# Side-chain swaps in a minibinder against glycine cleavage system protein H

This site on glycine cleavage system protein H from Chitinophagaceae posed a mixed chemical problem. Aromatic rings lay among lysines, histidines and exposed backbone, so a binder had to cover nonpolar surface without stranding polar groups away from water.

Target sequence: MSLNTITAQRYFTQEHDWIDFKGAVADVGVGKFKLTGFKAIDKIVFADISGYIEAGQLIASVYYKDYQIDLNMPVAGKIAELNGLLVNGEMNRLLPDGACWLVRIIPAKPYDRNGLVPPKEYGMNGKNKHAKS

Starting binder, a helical miniprotein of 69 residues: SEEKELKKIEKEIKKLEKEILKKATPKQRKEFEKLQKEFDEETKGDKYTKYAASLYRQMLENFIKIVLN

Modelled complex:
Amino acid sequence: MSLNTITAQRYFTQEHDWIDFKGAVADVGVGKFKLTGFKAIDKIVFADISGYIEAGQLIASVYYKDYQIDLNMPVAGKIAELNGLLVNGEMNRLLPDGACWLVRIIPAKPYDRNGLVPPKEYGMNGKNKHAKS
Amino acid sequence: SEEKELKKIEKEIKKLEKEILKKATPKQRKEFEKLQKEFDEETKGDKYTKYAASLYRQMLENFIKIVLN
């Protein structure tokens, strides 16, 4: 019924990207506001890495003209799947809002959530002048 | 300290906002105001003030770099 609650379950990284924990796997994507100004997606390059991947390692890059946004591994784990639609060239699915995941991962157990920003409902009490200007 | 870092970010934000308002066409200014509203709605209630400020700064930098050139 309500589309307004779909993105409320996402955790965010310090690089302003998101992870959505789906149980044994998690979907990973770029932050909406990092795509500010992108009118199209010219190319997505997925890093050629496998096995155990540390948090912070580069896993994908998104390009528009000469501009580049990097997506880093949000928590330690393994890559389970690249988004087949993006791999097959439907790259504009990232627009307008970065809602489409790029990489599906299997988080390591245990994984450290200490560096993640919790979903929006946990931050409802914050007052940030710059967020409101 | 964390407080000094936040104040540094806030000072930089004011500089970036001035640059946008100075350079933006009327159409680009409308676009910027819409983006500010979306940001405010998406970050409302966020208790991670430094996080929100850092994200807003990045958004302004991208607006200048990509939209305004």

All structures and binding outcomes here were computed, with no affinity measurements behind them. A script chose the swaps, and each variant was made from and compared with the reference, the best design up to that point. Residues belong to the binder unless marked as the target's.

## M59W

M59, in helix 3, rested against target F33 and T36. With tryptophan there, the variant was predicted to bind much more weakly. It could not be placed reliably on the target, perhaps because the rigid indole did not fit where flexible methionine had.

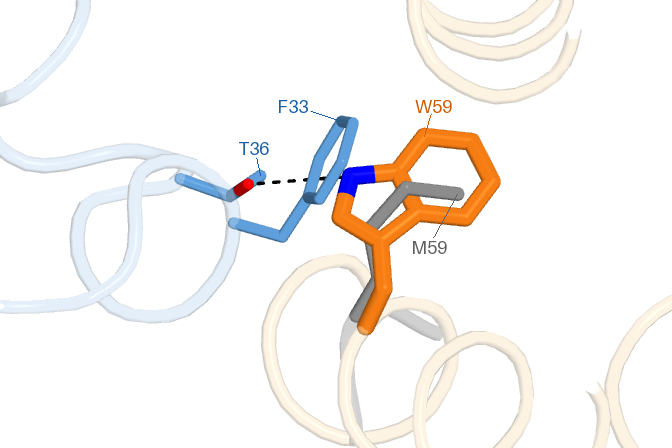
M59W is shown with the old side chain in gray, the new one in orange and target F33 and T36 in blue. Dashes in these pictures mark polar contacts in a single prediction; the text counts only contacts that most of the models share.

## I13V+Q36R+I66S

I13 in helix 1 and Q36 in helix 2 had no stable target partners, while I66 in helix 3 nestled among target G37, F38, Y64 and Y67. This variant was expected to be a far weaker binder, and no dependable binding arrangement emerged. Placing a small polar serine in an aromatic patch was the likeliest cause, although that swap was not tested alone.

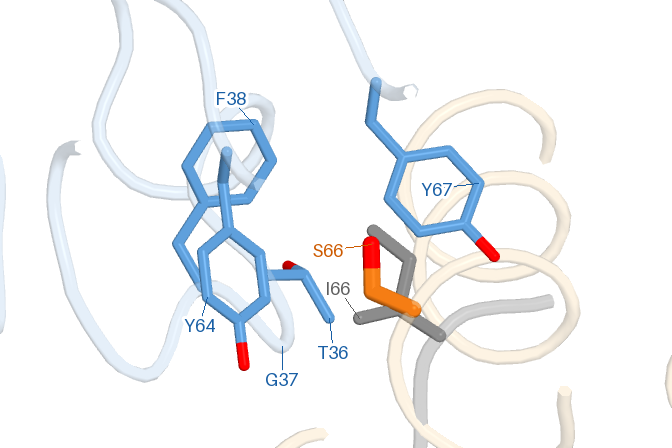
I66S is shown with target T36, G37, F38, Y64 and Y67.

## A53I

A53, in helix 3, made no lasting contact with the target. The isoleucine variant was predicted to bind more weakly. The new side chain found no partner either, but the binder shifted on the target, so the added bulk may have acted indirectly.

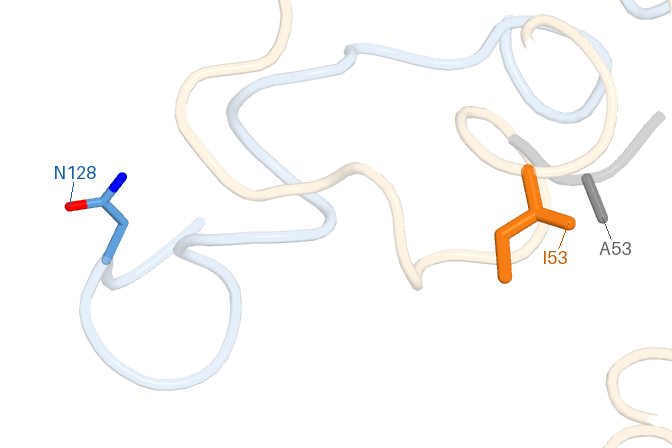
A53I is shown with target N128.

## E10S

E10, in helix 1, had no regular partner on the target. Serine left predicted binding about the same. The binder's placement changed, but S10 also stayed out of the interface.

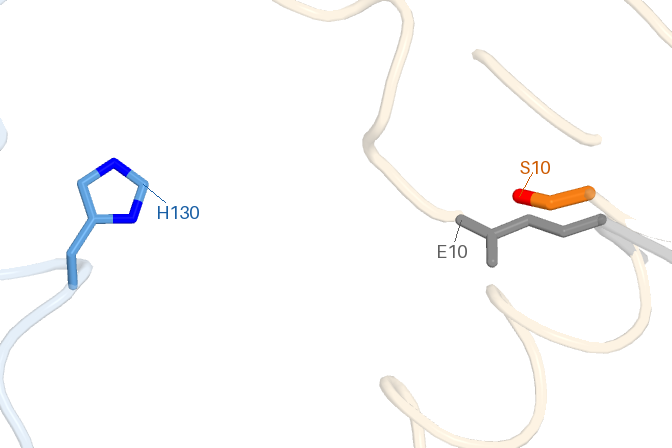
E10S is shown with target H130.

## A52D

A52, in helix 3, did not engage the target steadily. With aspartate, the variant was predicted to bind more tightly and became the reference. D52 formed a salt bridge with target K120, and the binder shifted: K44 met target Y122, the K47 backbone hydrogen-bonded to target K120, and D46 approached the like-charged target E121. Pairing the lysine probably helped draw this region in, outweighing any repulsion.

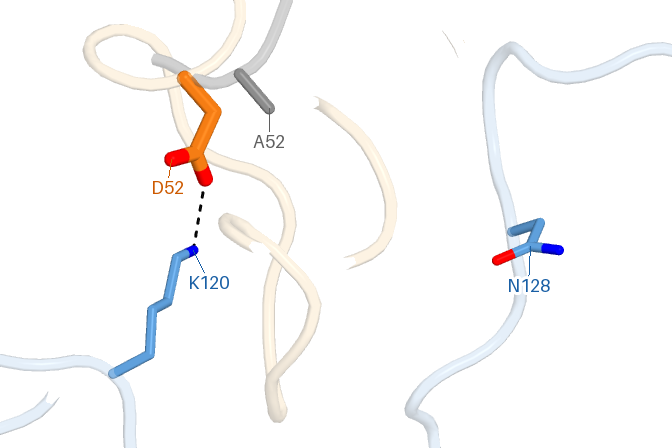
A52D is shown with target K120 and N128.

## F39R

F39, in helix 2, lay against target F33 and H130. The arginine variant was expected to be a weaker binder. R39 only grazed target F33, and Y51 lost its hydrogen bond to target H16. New contacts from Q58 to target K34 and from N62 to the target F33 backbone did not compensate. A charged side chain seemed a poor substitute for a ring beside other rings.

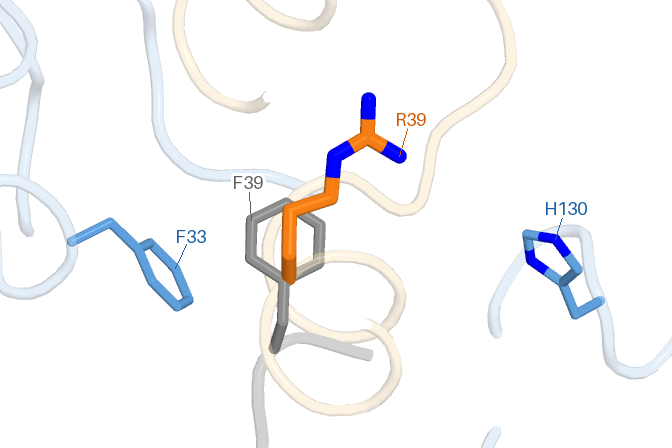
F39R is shown with target F33 and H130.

## Y51S

Y51, in helix 3, covered target F12, H16 and V117 and hydrogen-bonded to that histidine. Cut back to serine, the design was predicted to bind more weakly. S51 hydrogen-bonded to the target Q14 backbone, but the ring's contacts vanished, as did those of S54 with target H16 and K44 with target Y122. A hydroxyl alone apparently could not replace tyrosine's reach and surface.

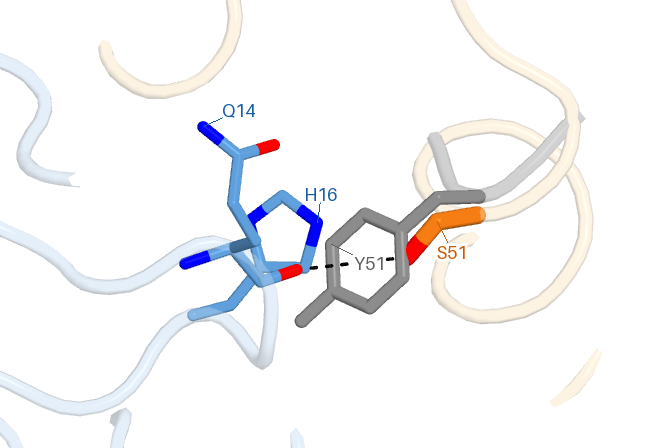
Y51S is shown with target Q14 and H16, with the old binder laid onto the new pose.

## E38N

E38, in helix 2, formed a salt bridge with target K32 and leaned on target F33. Asparagine was expected to make a weaker binder. N38 barely reached either residue, suggesting that a shorter, neutral side chain gave up useful attraction and packing.

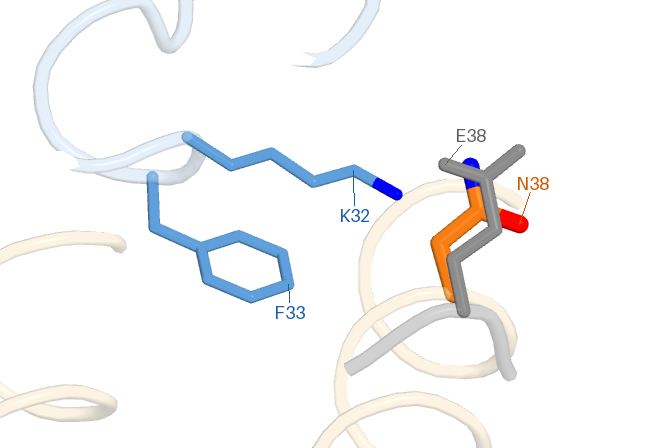
E38N is shown with target K32 and F33.

## S54D

S54, in helix 3, hydrogen-bonded to target H16. The aspartate variant was expected to be a stronger binder and became the reference, now carrying A52D+S54D. D54 kept the bond, while Y51 gained contact with target Q14 and a hydrogen bond to the target T13 backbone. K65 stopped resting against target Y67. A carboxylate may have accepted the histidine's hydrogen bond better than a hydroxyl did.

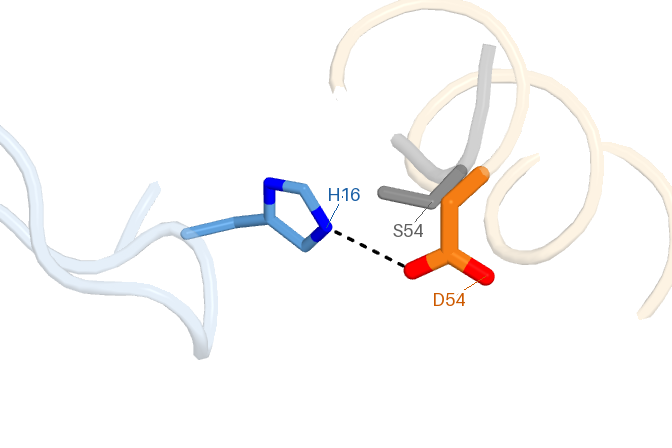
S54D is shown with target H16.

## E10D

In this reference, E10 just brushed target K129. Shortening it to aspartate made no appreciable difference to predicted binding. The glancing contact disappeared, so it had probably contributed little.

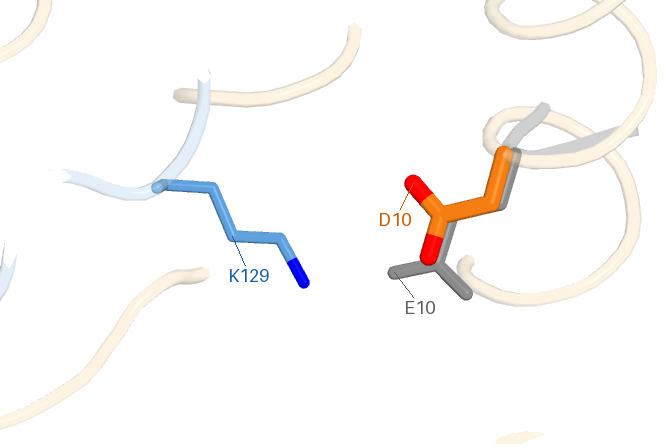
E10D is shown with target K129.

## E10Q+D54S+Y56K

E10 grazed target K129, while in helix 3 D54 hydrogen-bonded to target H16 and Y56 lay against target H130. The combination was predicted to bind more weakly. S54 kept the hydrogen bond, but Q10 and K56 had no steady partners. Q36 and F39 parted from target H130, and D40 from target N128, although L35 and K65 gained packing on target F33 and Y67, respectively. Undoing S54D plausibly contributed, as might losing the tyrosine, but the effects could not be separated.

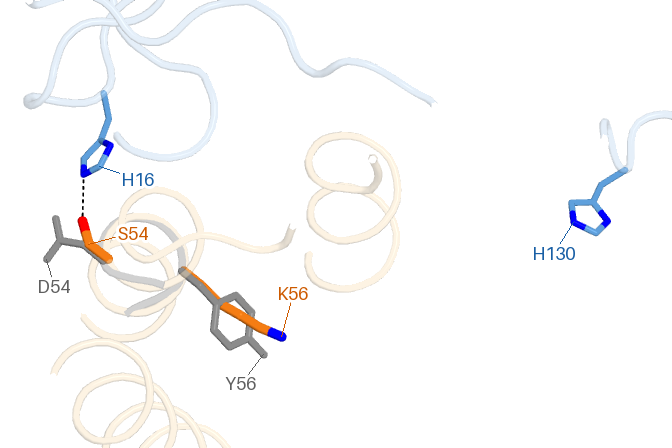
D54S+Y56K is shown with target H16 and H130.

## Y48K+L55N+K65M

Loop residue Y48 touched target K129 and H130, hydrogen-bonding to the latter. In helix 3, L55 sat against target H16 and F33, and the K65 backbone hydrogen-bonded to target Y67. The variant was predicted to bind about as tightly as the reference, which was retained. K48 disengaged, and helix 2 lost contacts with target N128 and H130. N55 left target F33 but added a backbone hydrogen bond to target H16, while M65 added packing against target Y67. Gains and losses may have cancelled.

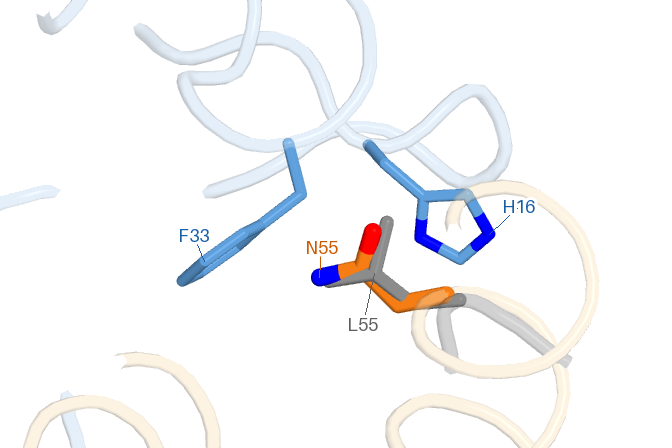
L55N is shown with target H16 and F33.

## K47R

K47, in the loop before helix 3, hydrogen-bonded through its backbone to target K120. Expected binding was essentially unchanged with arginine, and the swap was not kept. R47 preserved that bond, lay along target K120 and hydrogen-bonded to the target P118 backbone. Losses elsewhere, including the salt bridge from E38 to target K32, may have offset these additions.

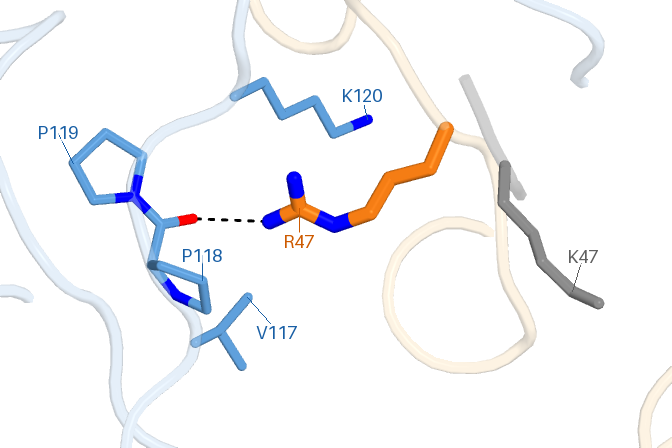
K47R is shown with target V117, P118, P119 and K120.

## M59Q

M59 still sat against target F33 and T36. The glutamine variant was expected to be a much weaker binder. Q59 touched the same residues, but helix 2 lost packing against target F33, N128 and H130. Glutamine is close to methionine in size, so the likely problem was burying a polar amide against a nonpolar surface.

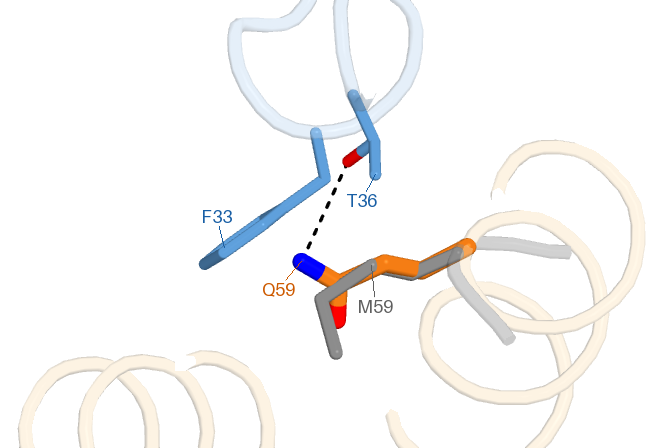
M59Q is shown with target F33 and T36.

## D46G+K47P+Q58V

In the loop, D46 lay near the like-charged target E121, and the K47 backbone hydrogen-bonded to target K120. Q58, in helix 3, skimmed target H16. This variant was predicted to bind more tightly, and all three swaps entered the reference. G45 gained a backbone-to-backbone hydrogen bond with target E121, and P47 kept the bond to target K120. G46 only brushed target K120, as V58 did target H16 and K34. Relief of charge repulsion or a better loop shape could explain the gain, but no swap was isolated.

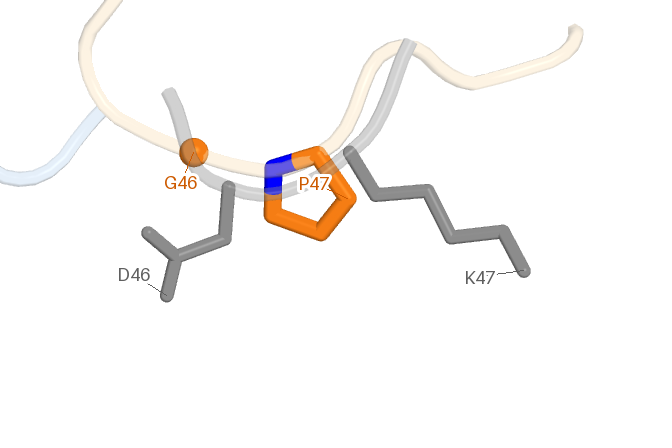
D46G+K47P is shown, with no target residue near enough to draw.

## E61Q

E61, in helix 3, had no stable target contact. Removing its charge left predicted binding much as before. Q61 likewise stayed clear of the target, which probably explained the tolerance.

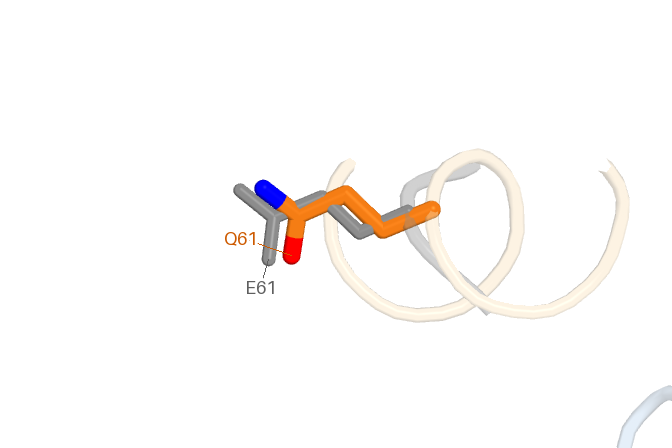
E61Q is shown, with no target residue near enough to draw.

## K14E

K14, in helix 1, lay outside the interface. The charge-reversed variant was expected to be a comparable binder. E14 found no partner either, so its charge seemed to matter little.

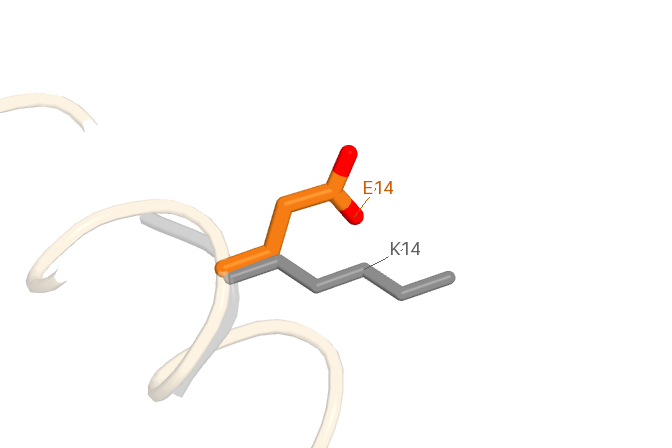
K14E is shown, with no target residue near enough to draw.

## E10D on the updated reference

E10 still made only light contact with target K129. Aspartate again left predicted binding about level. D10 had no steady partner, consistent with a peripheral role for this position.

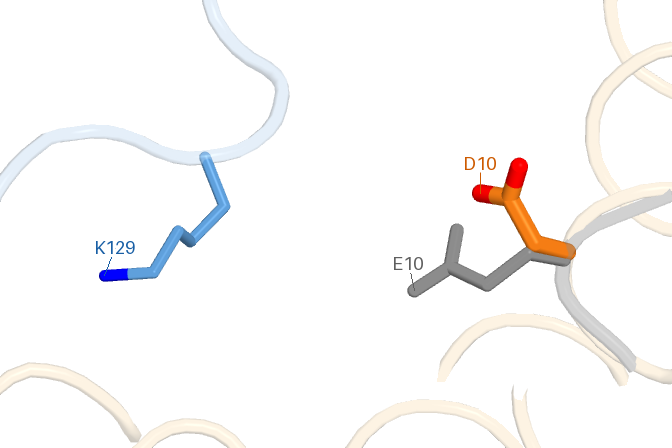
E10D is shown with target K129.

## E38D

E38 paired with target K32 and rested on target F33. The aspartate variant was predicted to bind about equally well and was not carried forward. D38 lost the salt bridge but stayed against the ring. Set beside E38N on an earlier reference, this suggested that negative charge or ring contact mattered more than the bridge itself.

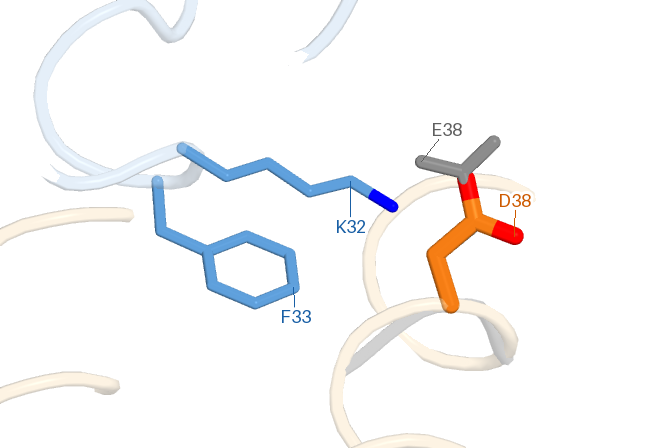
E38D is shown with target K32 and F33.

## D46G+K47P+A52D+S54D+Q58V

The best design overall carried these five swaps and was predicted to bind far more tightly than the starting binder, with a confidently modelled interface.

Final sequence: SEEKELKKIEKEIKKLEKEILKKATPKQRKEFEKLQKEFDEETKGGPYTKYDADLYRVMLENFIKIVLN

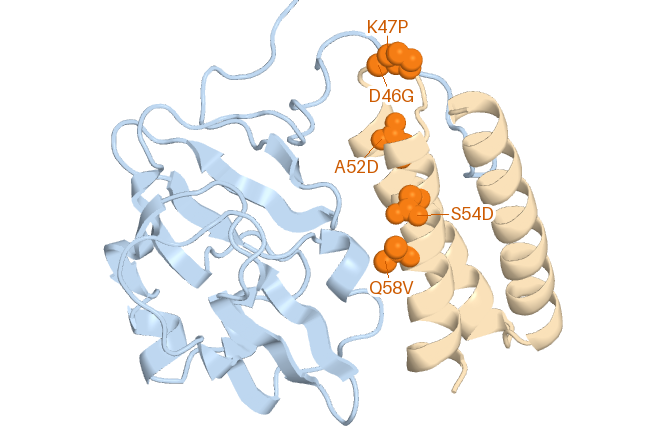
The whole final complex is shown with the target in pale blue, the binder in pale orange and the side chains that differ from the start as orange spheres.

## What the predictions favored

The predictions favored a nonpolar center, with F39, L55, M59 and F63 covering target F33 and T36, and I66 against target F38, Y64 and Y67. Position 59 appeared to need a flexible, nonpolar side chain of moderate size, and position 39 did better with a ring than with arginine. The case for a hydrophobic residue at 66 rested on a combined variant, while position 55 tolerated asparagine in another.

Around that center, they favored tyrosine at 51 and aspartate at 54 for target H16, aspartate at 52 for target K120, and an acid of either length at 38 near target K32. The preferred loop carried glycine and proline at 46 and 47, introduced together with V58, and met target K120 and E121 through its backbone. Contacts around target H130 were sometimes lost without a net penalty, and positions 10, 14 and 61 tolerated the single swaps tried.

The changes to avoid, by these predictions, were bulk or polarity at 59, added bulk at 53, a positive charge at 39, a short neutral amide at 38, and serine in place of the larger side chain at 51 and probably at 66.